The target is Prp, the ribosomal processing cysteine protease from Clostridia, an enzyme that trims a ribosomal protein; the sequence here may be one domain of it. Its sequence: MTEITVFLKGGKPIGFDAHGHTGYAECGEDIVCAAVSAITQTAAMGVSELVRCPAALEIKYGGLYLMLEKTVKGSKLQQAELILGTMLLGLRSVEQDYSDYLKLTEREV

The site combines a helical face (C33 to E49) with neighboring strands (A55 to I59, plus L64) and the loop residues R52, P54 and E69. It offers greasy side chains such as M45, I59 and L64, polar Q41, and charges at E49, R52 and E69.

The binder is a nanobody, numbered straight along its chain. Starting sequence: QVQLVESGGGLVQAGGSLRLSCAASGFTSSFRFVYWYRQAPGKEREWVAAIAISTGNTRYADSVKGRFTISRDNAKNTVYLQMNSLKPEDTAVYYCNVIELSLLRPPGQYWGQGTQVTVSA

A model of the two together, with the target as the first chain:
């Protein structure tokens, strides 16, 4: 099972922490793993490359961690929140169909 | 196979300069983020600077802002850390770290071996 925590501030997504493996299928054939990986990594690319938003991006215990820096404000913050909100919609859709393999948690910080 | 090789460390007097290099090979994605970290004896590793390979976007820790510059040479697949106005508190082993995003696989993280920087008073 993959566990993803999306961090909220004022109800808006500002980061996430992804852990574990989906365990849906063998490596290279796991469509749930591929979907989660594509959704989270595309969001990280958008925040970093398109918005050019200051964010911590790390690998922690085999999973991707992203957190917007506290100094992020204005239009960069709004754009990053939109990208992370889009990520959250995608992850919710995956969880709806594959809840035995993905646990999504939203946590206000 | 991924390899990271740091170089350019050494002994320098306070106020001096050094340029560190991180030469990379074996990556298959252009979506890479390169970090410099440092670790002094008995202390926790701390982040120093970062660059996104595809855009050239940079970030710096407050302790080095204005003194250090991270840059890239995509033709040589190499990232540099230019360190100016060095202080004794900059003494540490400096590590190159790369995060590679590949979309359909979990992200990769790779570390170099480290290079020693020693700044004498």
């Amino acid at each position: 099972m993959t566990e993803i925590t999306v961090f909220l501030k004022g109800g808006k997504p500002i980061g996430f922490d992804a852990h574990g493996h989906t365990g849906y299928a063998e490596c290279g054939e796991d469509i749930v793993c591929a979907a989660v990986s594509a959704i989270t990594q595309t969001a990280a690319m958008g925040v970093s490359e398109l918005v050019r938003c200051p964010a911590a991006l790390e690998i922690k215990y085999g999973g991707l961690y992203l957190m917007l820096e506290k100094t992020v404000k204005g239009s960069k913050l709004q754009q990053a929140e939109l990208i992370l909100g889009t990520m959250l919609l995608g992850l919710r859709s995956v969880e709806q169909d594959y809840s035995d393999y993905l646990k999504l948690t939203e946590r206000e910080v | 196979q991924v390899q990271l090789v740091e170089s350019g460390g050494g002994l320098v007097q306070a106020g001096g300069s050094l340029r560190l290099s991180c030469a990379a090979s074996g990556f298959t994605s252009s979506f890479r983020f390169v970090y410099w970290y440092r670790q002094a004896p008995g202390k926790e590793r701390e982040w120093v600077a970062a660059i996104a390979i595809s855009t050239g976007n940079t970030r710096y820790a407050d302790s080095v802002k204005g003194r250090f510059t991270i840059s890239r040479d995509n033709a040589k697949n190499t990232v540099y850390l230019q360190m100016n106005s060095l202080k004794p508190e900059d003494t540490a082993v400096y590590y190159c770290n790369v995060i590679e995003l590949s979309l359909l696989r979990p992200p990769g993280q790779y570390w170099g071996q480290g290079t020693q920087v020693t700044v004498s008073a």

Every structure and every outcome below was computed; nothing was measured at the bench. In the starting model, CDR1 placed F31 on target M45 and F33 against S48, E49 and L57. CDR2 reached E49, R52 and P54, while CDR3 covered Q41, M45 and I59. This design was the first parent.

The first variant carried R105->H, in CDR3. Predicted binding was about unchanged, so the parent stayed. R105 had used its backbone to hydrogen-bond target Q41, and H105 did the same. That probably explains the small effect: the contact doesn't depend on the side chain.

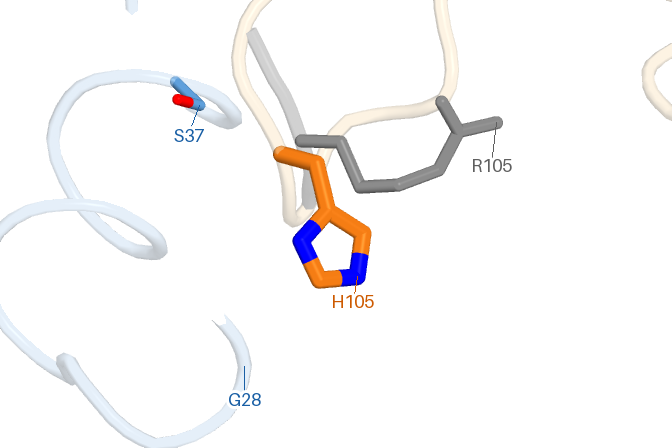
R105->H in close-up, with the old side chain gray, the new one orange, and target residues G28 and S37 blue. Dashes in these pictures mark polar contacts in a single prediction; the discussion ignores those that don't recur across predictions.

In CDR2, T55->I was tried on the same parent. The variant was predicted to bind worse and was dropped. T55 had both hydrogen-bonded and packed against target E49; I55 kept only the packing. Isoleucine's side chain can't hydrogen-bond, a likely part of the cost. The binder's P107 also lost its packing on Q41.

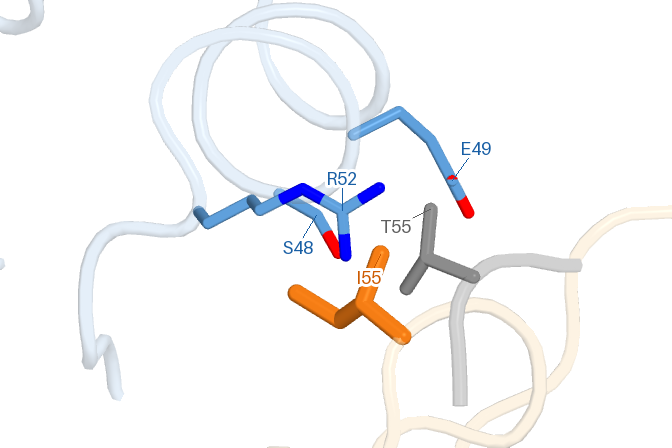
T55->I beside target residues S48, E49 and R52.

F31->G removed an aromatic side chain from CDR1. The modelled interface deteriorated, and the parent was kept. F31 had packed on target M45, whereas G31 made no lasting contact. L103 picked up packing on A38, but that evidently didn't compensate. Glycine has no side chain to cover a greasy methionine, which probably matters here.

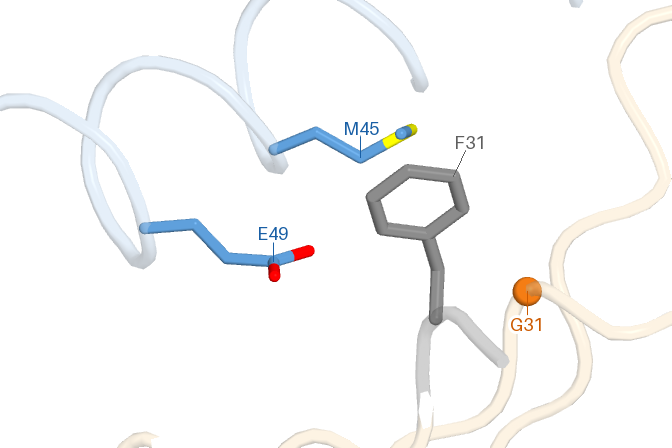
F31->G beside target residues M45 and E49.

Next came P106->Y, in CDR3. Computed binding went down, leaving the parent in place. P106 had rested against target C33; the model couldn't settle on a position for Y106. The larger, aromatic side chain may simply not suit the space proline had filled.

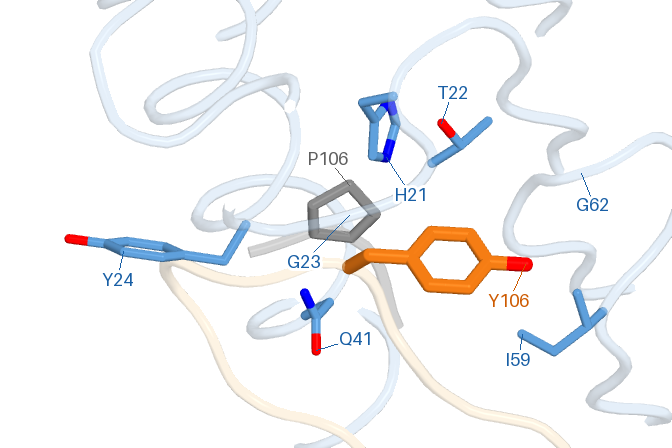
P106->Y with target residues H21, T22, G23, Y24, Q41, I59 and G62.

One position along, P107->F was tested. Predicted binding was far weaker, and the edit was rejected. P107 had packed against Q41, I59 and L64 on the target, but F107 had no reliable placement. Phenylalanine is greasy enough for I59 and L64, so its bulk is the likelier problem.

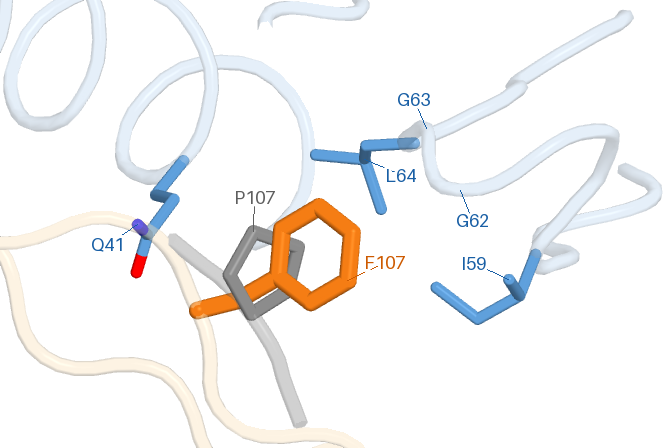
P107->F with target residues Q41, I59, G62, G63 and L64.

P106->H/Q109->I changed two CDR3 residues together. The variant was predicted to bind far worse, so neither edit was carried forward. In the parent, P106 touched C33 and Q109 packed on I59; neither replacement was placed with confidence. Isoleucine should in principle suit a greasy neighbor like I59, but this pair can't show which edit did the damage.

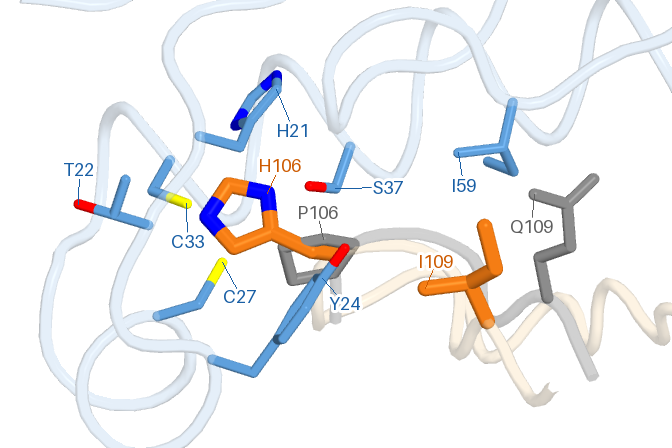
P106->H/Q109->I with target residues H21, T22, Y24, C27, C33, S37 and I59.

L101->S put a small polar residue in the middle of CDR3. Computed binding went down sharply, and the parent remained. L101 had packed on target Q41 and M45, and S101 had no dependable pose. Serine offers far less greasy surface to M45, a plausible reason for the large drop.

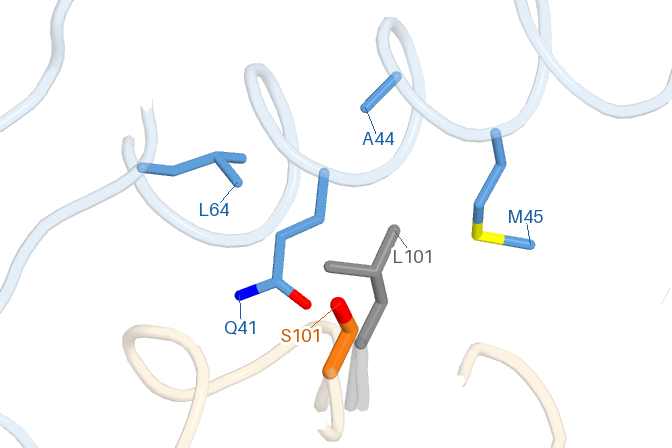
L101->S with target residues Q41, A44, M45 and L64.

G108->P sat near the end of CDR3. Predicted binding was weaker, and the edit was not kept. G108 had only grazed target I59, so little direct contact was at stake, and P108 was not placed reliably. Proline is much more rigid than glycine, so the loop's shape may have suffered.

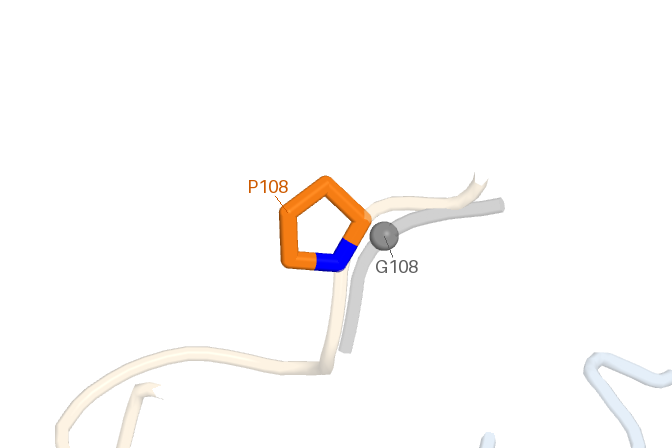
G108->P, with no target residue close enough to be drawn.

L104->Q swapped a greasy CDR3 side chain for a polar one. The modelled interface deteriorated, and the parent held. L104 had made only light contact with A34, S37 and A38 on the target's helix, while Q104 had no trustworthy position. An uncharged but polar side chain is probably a poorer match for the two alanines.

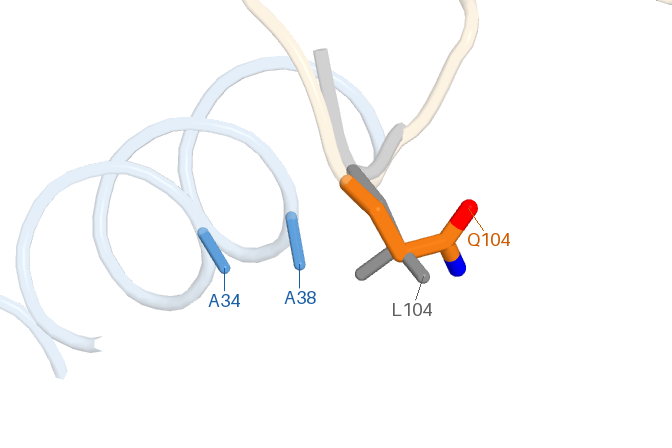
L104->Q with target residues A34 and A38.

P107->Y returned to the proline facing Q41, I59 and L64. It was predicted to bind far worse, and the parent was unchanged. Like phenylalanine here, Y107 had no settled pose, so the proline's packing had no confident replacement. The tyrosine hydroxyl didn't rescue the position, which again points to side-chain size as the likely trouble.

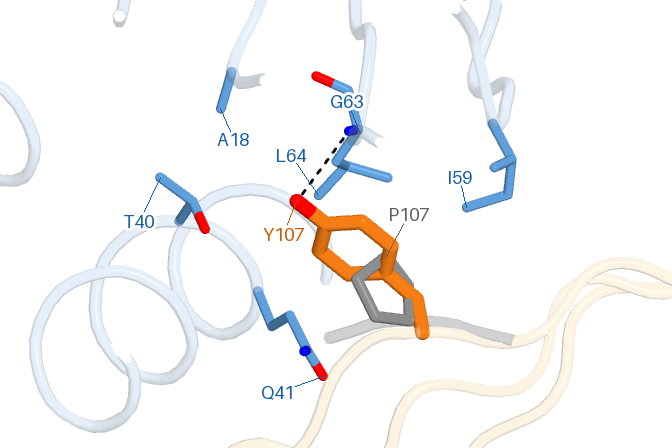
P107->Y with target residues A18, T40, Q41, I59, G63 and L64.

L103->M exchanged one greasy CDR3 side chain for another. Predicted binding held about level, so the parent stayed. Both residues used their backbones to hydrogen-bond A38 and Q41, and both packed on Q41 and M45; M103 also reached T42. With similar size and polarity, the two side chains are probably close to interchangeable.

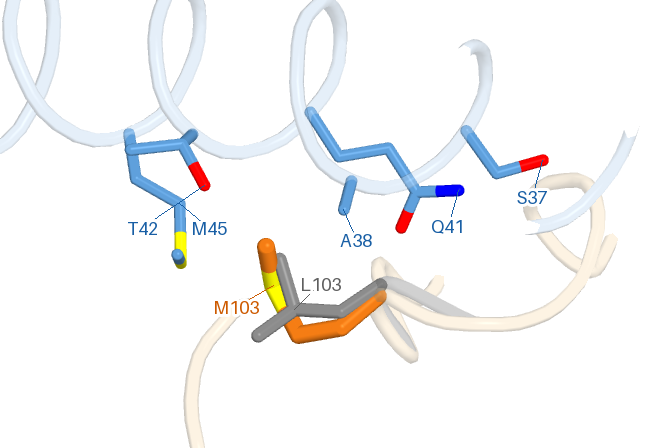
L103->M with target residues S37, A38, Q41, T42 and M45.

F33->Y added a hydroxyl to a CDR1 ring. Computed binding went up, and this variant became the parent. Y33 kept the packing on S48, E49 and L57 and added a hydrogen bond to E49. The binder's R32 also gained packing on M45 and a salt bridge with E49. In exchange, F31 left M45, T55 lost its hydrogen bond to E49, and R59 lost one to the backbone of A55. A ring that is both greasy and polar seems well suited to this mixed patch.

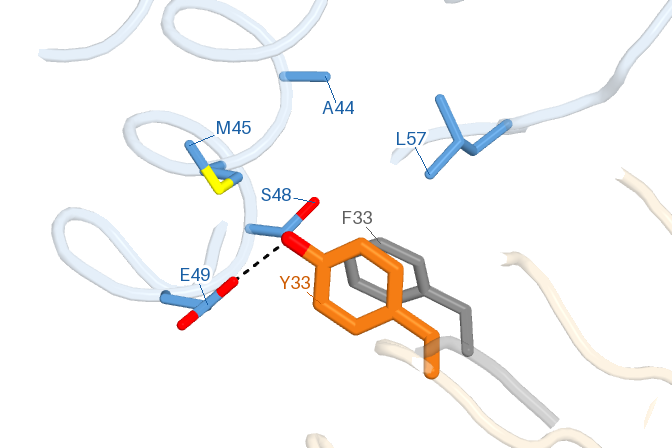
F33->Y with target residues A44, M45, S48, E49 and L57.

Y33->M/N57->Q altered CDR1 and CDR2 together. The variant was predicted to bind worse, and the Y33 parent was retained. M33 kept only faint contact with S48 and L57 and lost the hydrogen bond to E49, while Q57 still packed on R52 as N57 had. R32 also lost its contacts with M45 and E49, despite new ones from F31 to both residues and from Y35 to the backbone of L57. Methionine can't replace tyrosine's hydroxyl, a likely factor, though the pairing leaves N57->Q's share open.

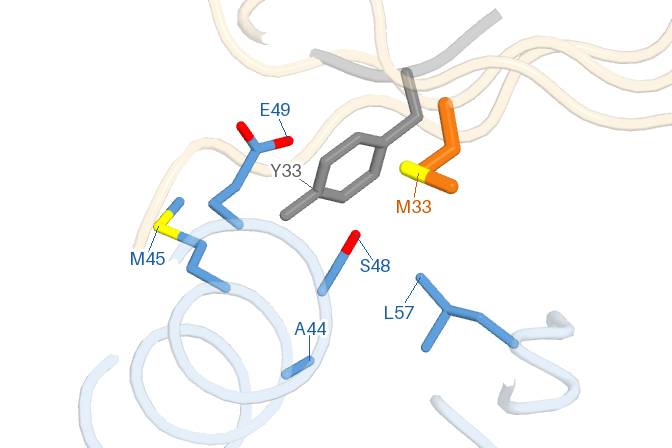
Y33->M, from the paired variant, with target residues A44, M45, S48, E49 and L57.

L101->F put an aromatic ring at the central CDR3 position. Predicted binding was stronger, and F101 joined the parent. L101 had packed on Q41 and M45; F101 kept both and added A44 and L64. The larger greasy surface probably suits this largely nonpolar patch.

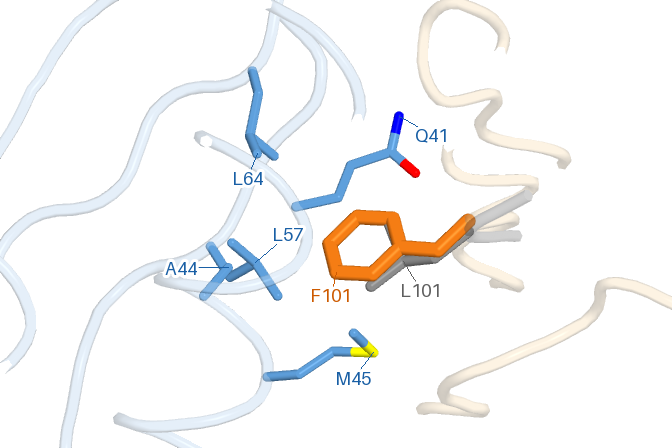
L101->F with target residues Q41, A44, M45, L57 and L64.

Q109->I was then tried by itself. Computed binding went down, and Q109 stayed in the parent. I109 packed on I59 just as Q109 had, so the local contact doesn't explain the loss. Elsewhere, R32 gave up its packing on M45 and its salt bridge with E49, while F31, Y35 and T55 gained contacts with M45, the backbone of L57, and E49, respectively. Losing the charge pairing may have outweighed those gains.

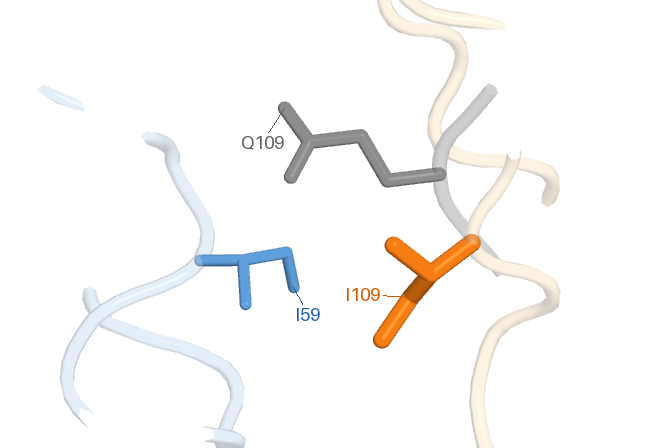
Q109->I with target residue I59.

T55->V/R105->A combined edits in CDR2 and CDR3. The modelled interface improved, and both edits were carried forward. T55 had only skimmed E49 in this parent, whereas V55 packed on it. A105 kept the backbone hydrogen bond to Q41 and added one to S37, and R59 regained its bond to the backbone of A55. Since position 105 bonds through its backbone, losing arginine's long, charged side chain may have cost little, but the two edits can't be credited separately.

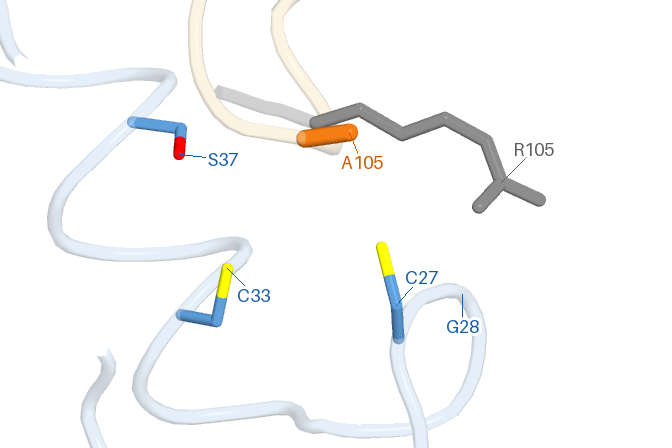
R105->A, from the paired variant, with target residues C27, G28, C33 and S37.

V34->A trimmed a CDR1 side chain. The variant was predicted to bind better and became the parent. Neither V34 nor A34 made a steady contact with the target, so the contacts don't explain the gain. An indirect effect within the nanobody is possible but unproven.

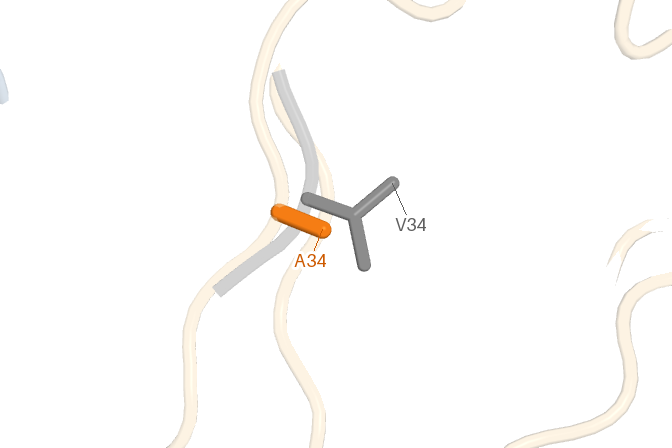
V34->A, with no target residue close enough to be drawn.

N57->D/G108->R paired a CDR2 edit with one in CDR3. Predicted binding was essentially unchanged, and the parent stayed. N57 had packed on target R52; D57 formed a salt bridge with it, as opposite charges would suggest. V55 also gained a backbone hydrogen bond to R52, but Y33 lost its packing on E49. R108 merely brushed I59, as G108 had. Gains and losses may have cancelled.

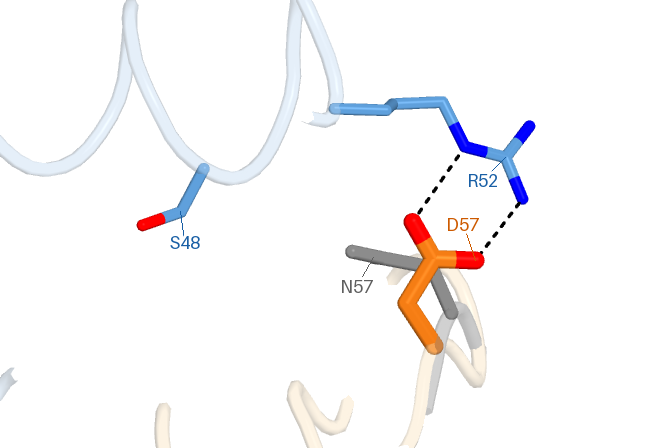
N57->D, from the paired variant, with target residues S48 and R52.

The best design overall was therefore the parent carrying F33->Y, L101->F, T55->V, R105->A and V34->A, predicted to bind far better than the start. Its sequence: QVQLVESGGGLVQAGGSLRLSCAASGFTSSFRYAYWYRQAPGKEREWVAAIAISVGNTRYADSVKGRFTISRDNAKNTVYLQMNSLKPEDTAVYYCNVIEFSLLAPPGQYWGQGTQVTVSA

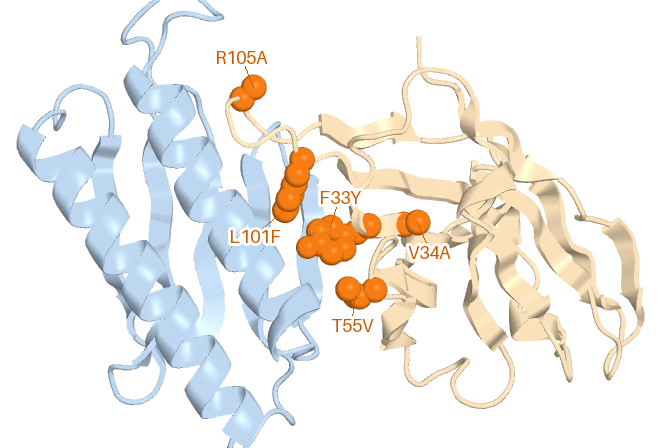
The whole final complex, with the target pale blue, the binder pale orange, and the side chains that differ from the start shown as orange spheres.

What do the predictions favor against this target? At position 33, an aromatic ring with a hydroxyl, able to pack on S48 and L57 and hydrogen-bond E49. Beside it, R32 is worth protecting, since its positive charge pairs with E49. At 101, a large greasy side chain, ideally phenylalanine, for A44, M45 and L64; small polar serine fared badly.

In the rest of CDR3, keep P107, because both aromatic replacements were strongly disfavored, and be wary of bulk at P106. Keep L104 greasy and avoid proline at 108. Position 103 accepts leucine or methionine, its backbone bonds to A38 and Q41 being kept by both. Q109 is better left alone, even though isoleucine can make the same contact.

Some lessons stay tentative. At 55, isoleucine did worse in the starting design, while valine came with a gain in a later parent, but only alongside R105->A. At 105 the backbone makes the contacts, so a long charged side chain seems unnecessary. At 57, a negative charge can pair with R52, yet brought no clear overall benefit in the one combination tried. Alanine at 34 is favored for reasons the contacts don't reveal.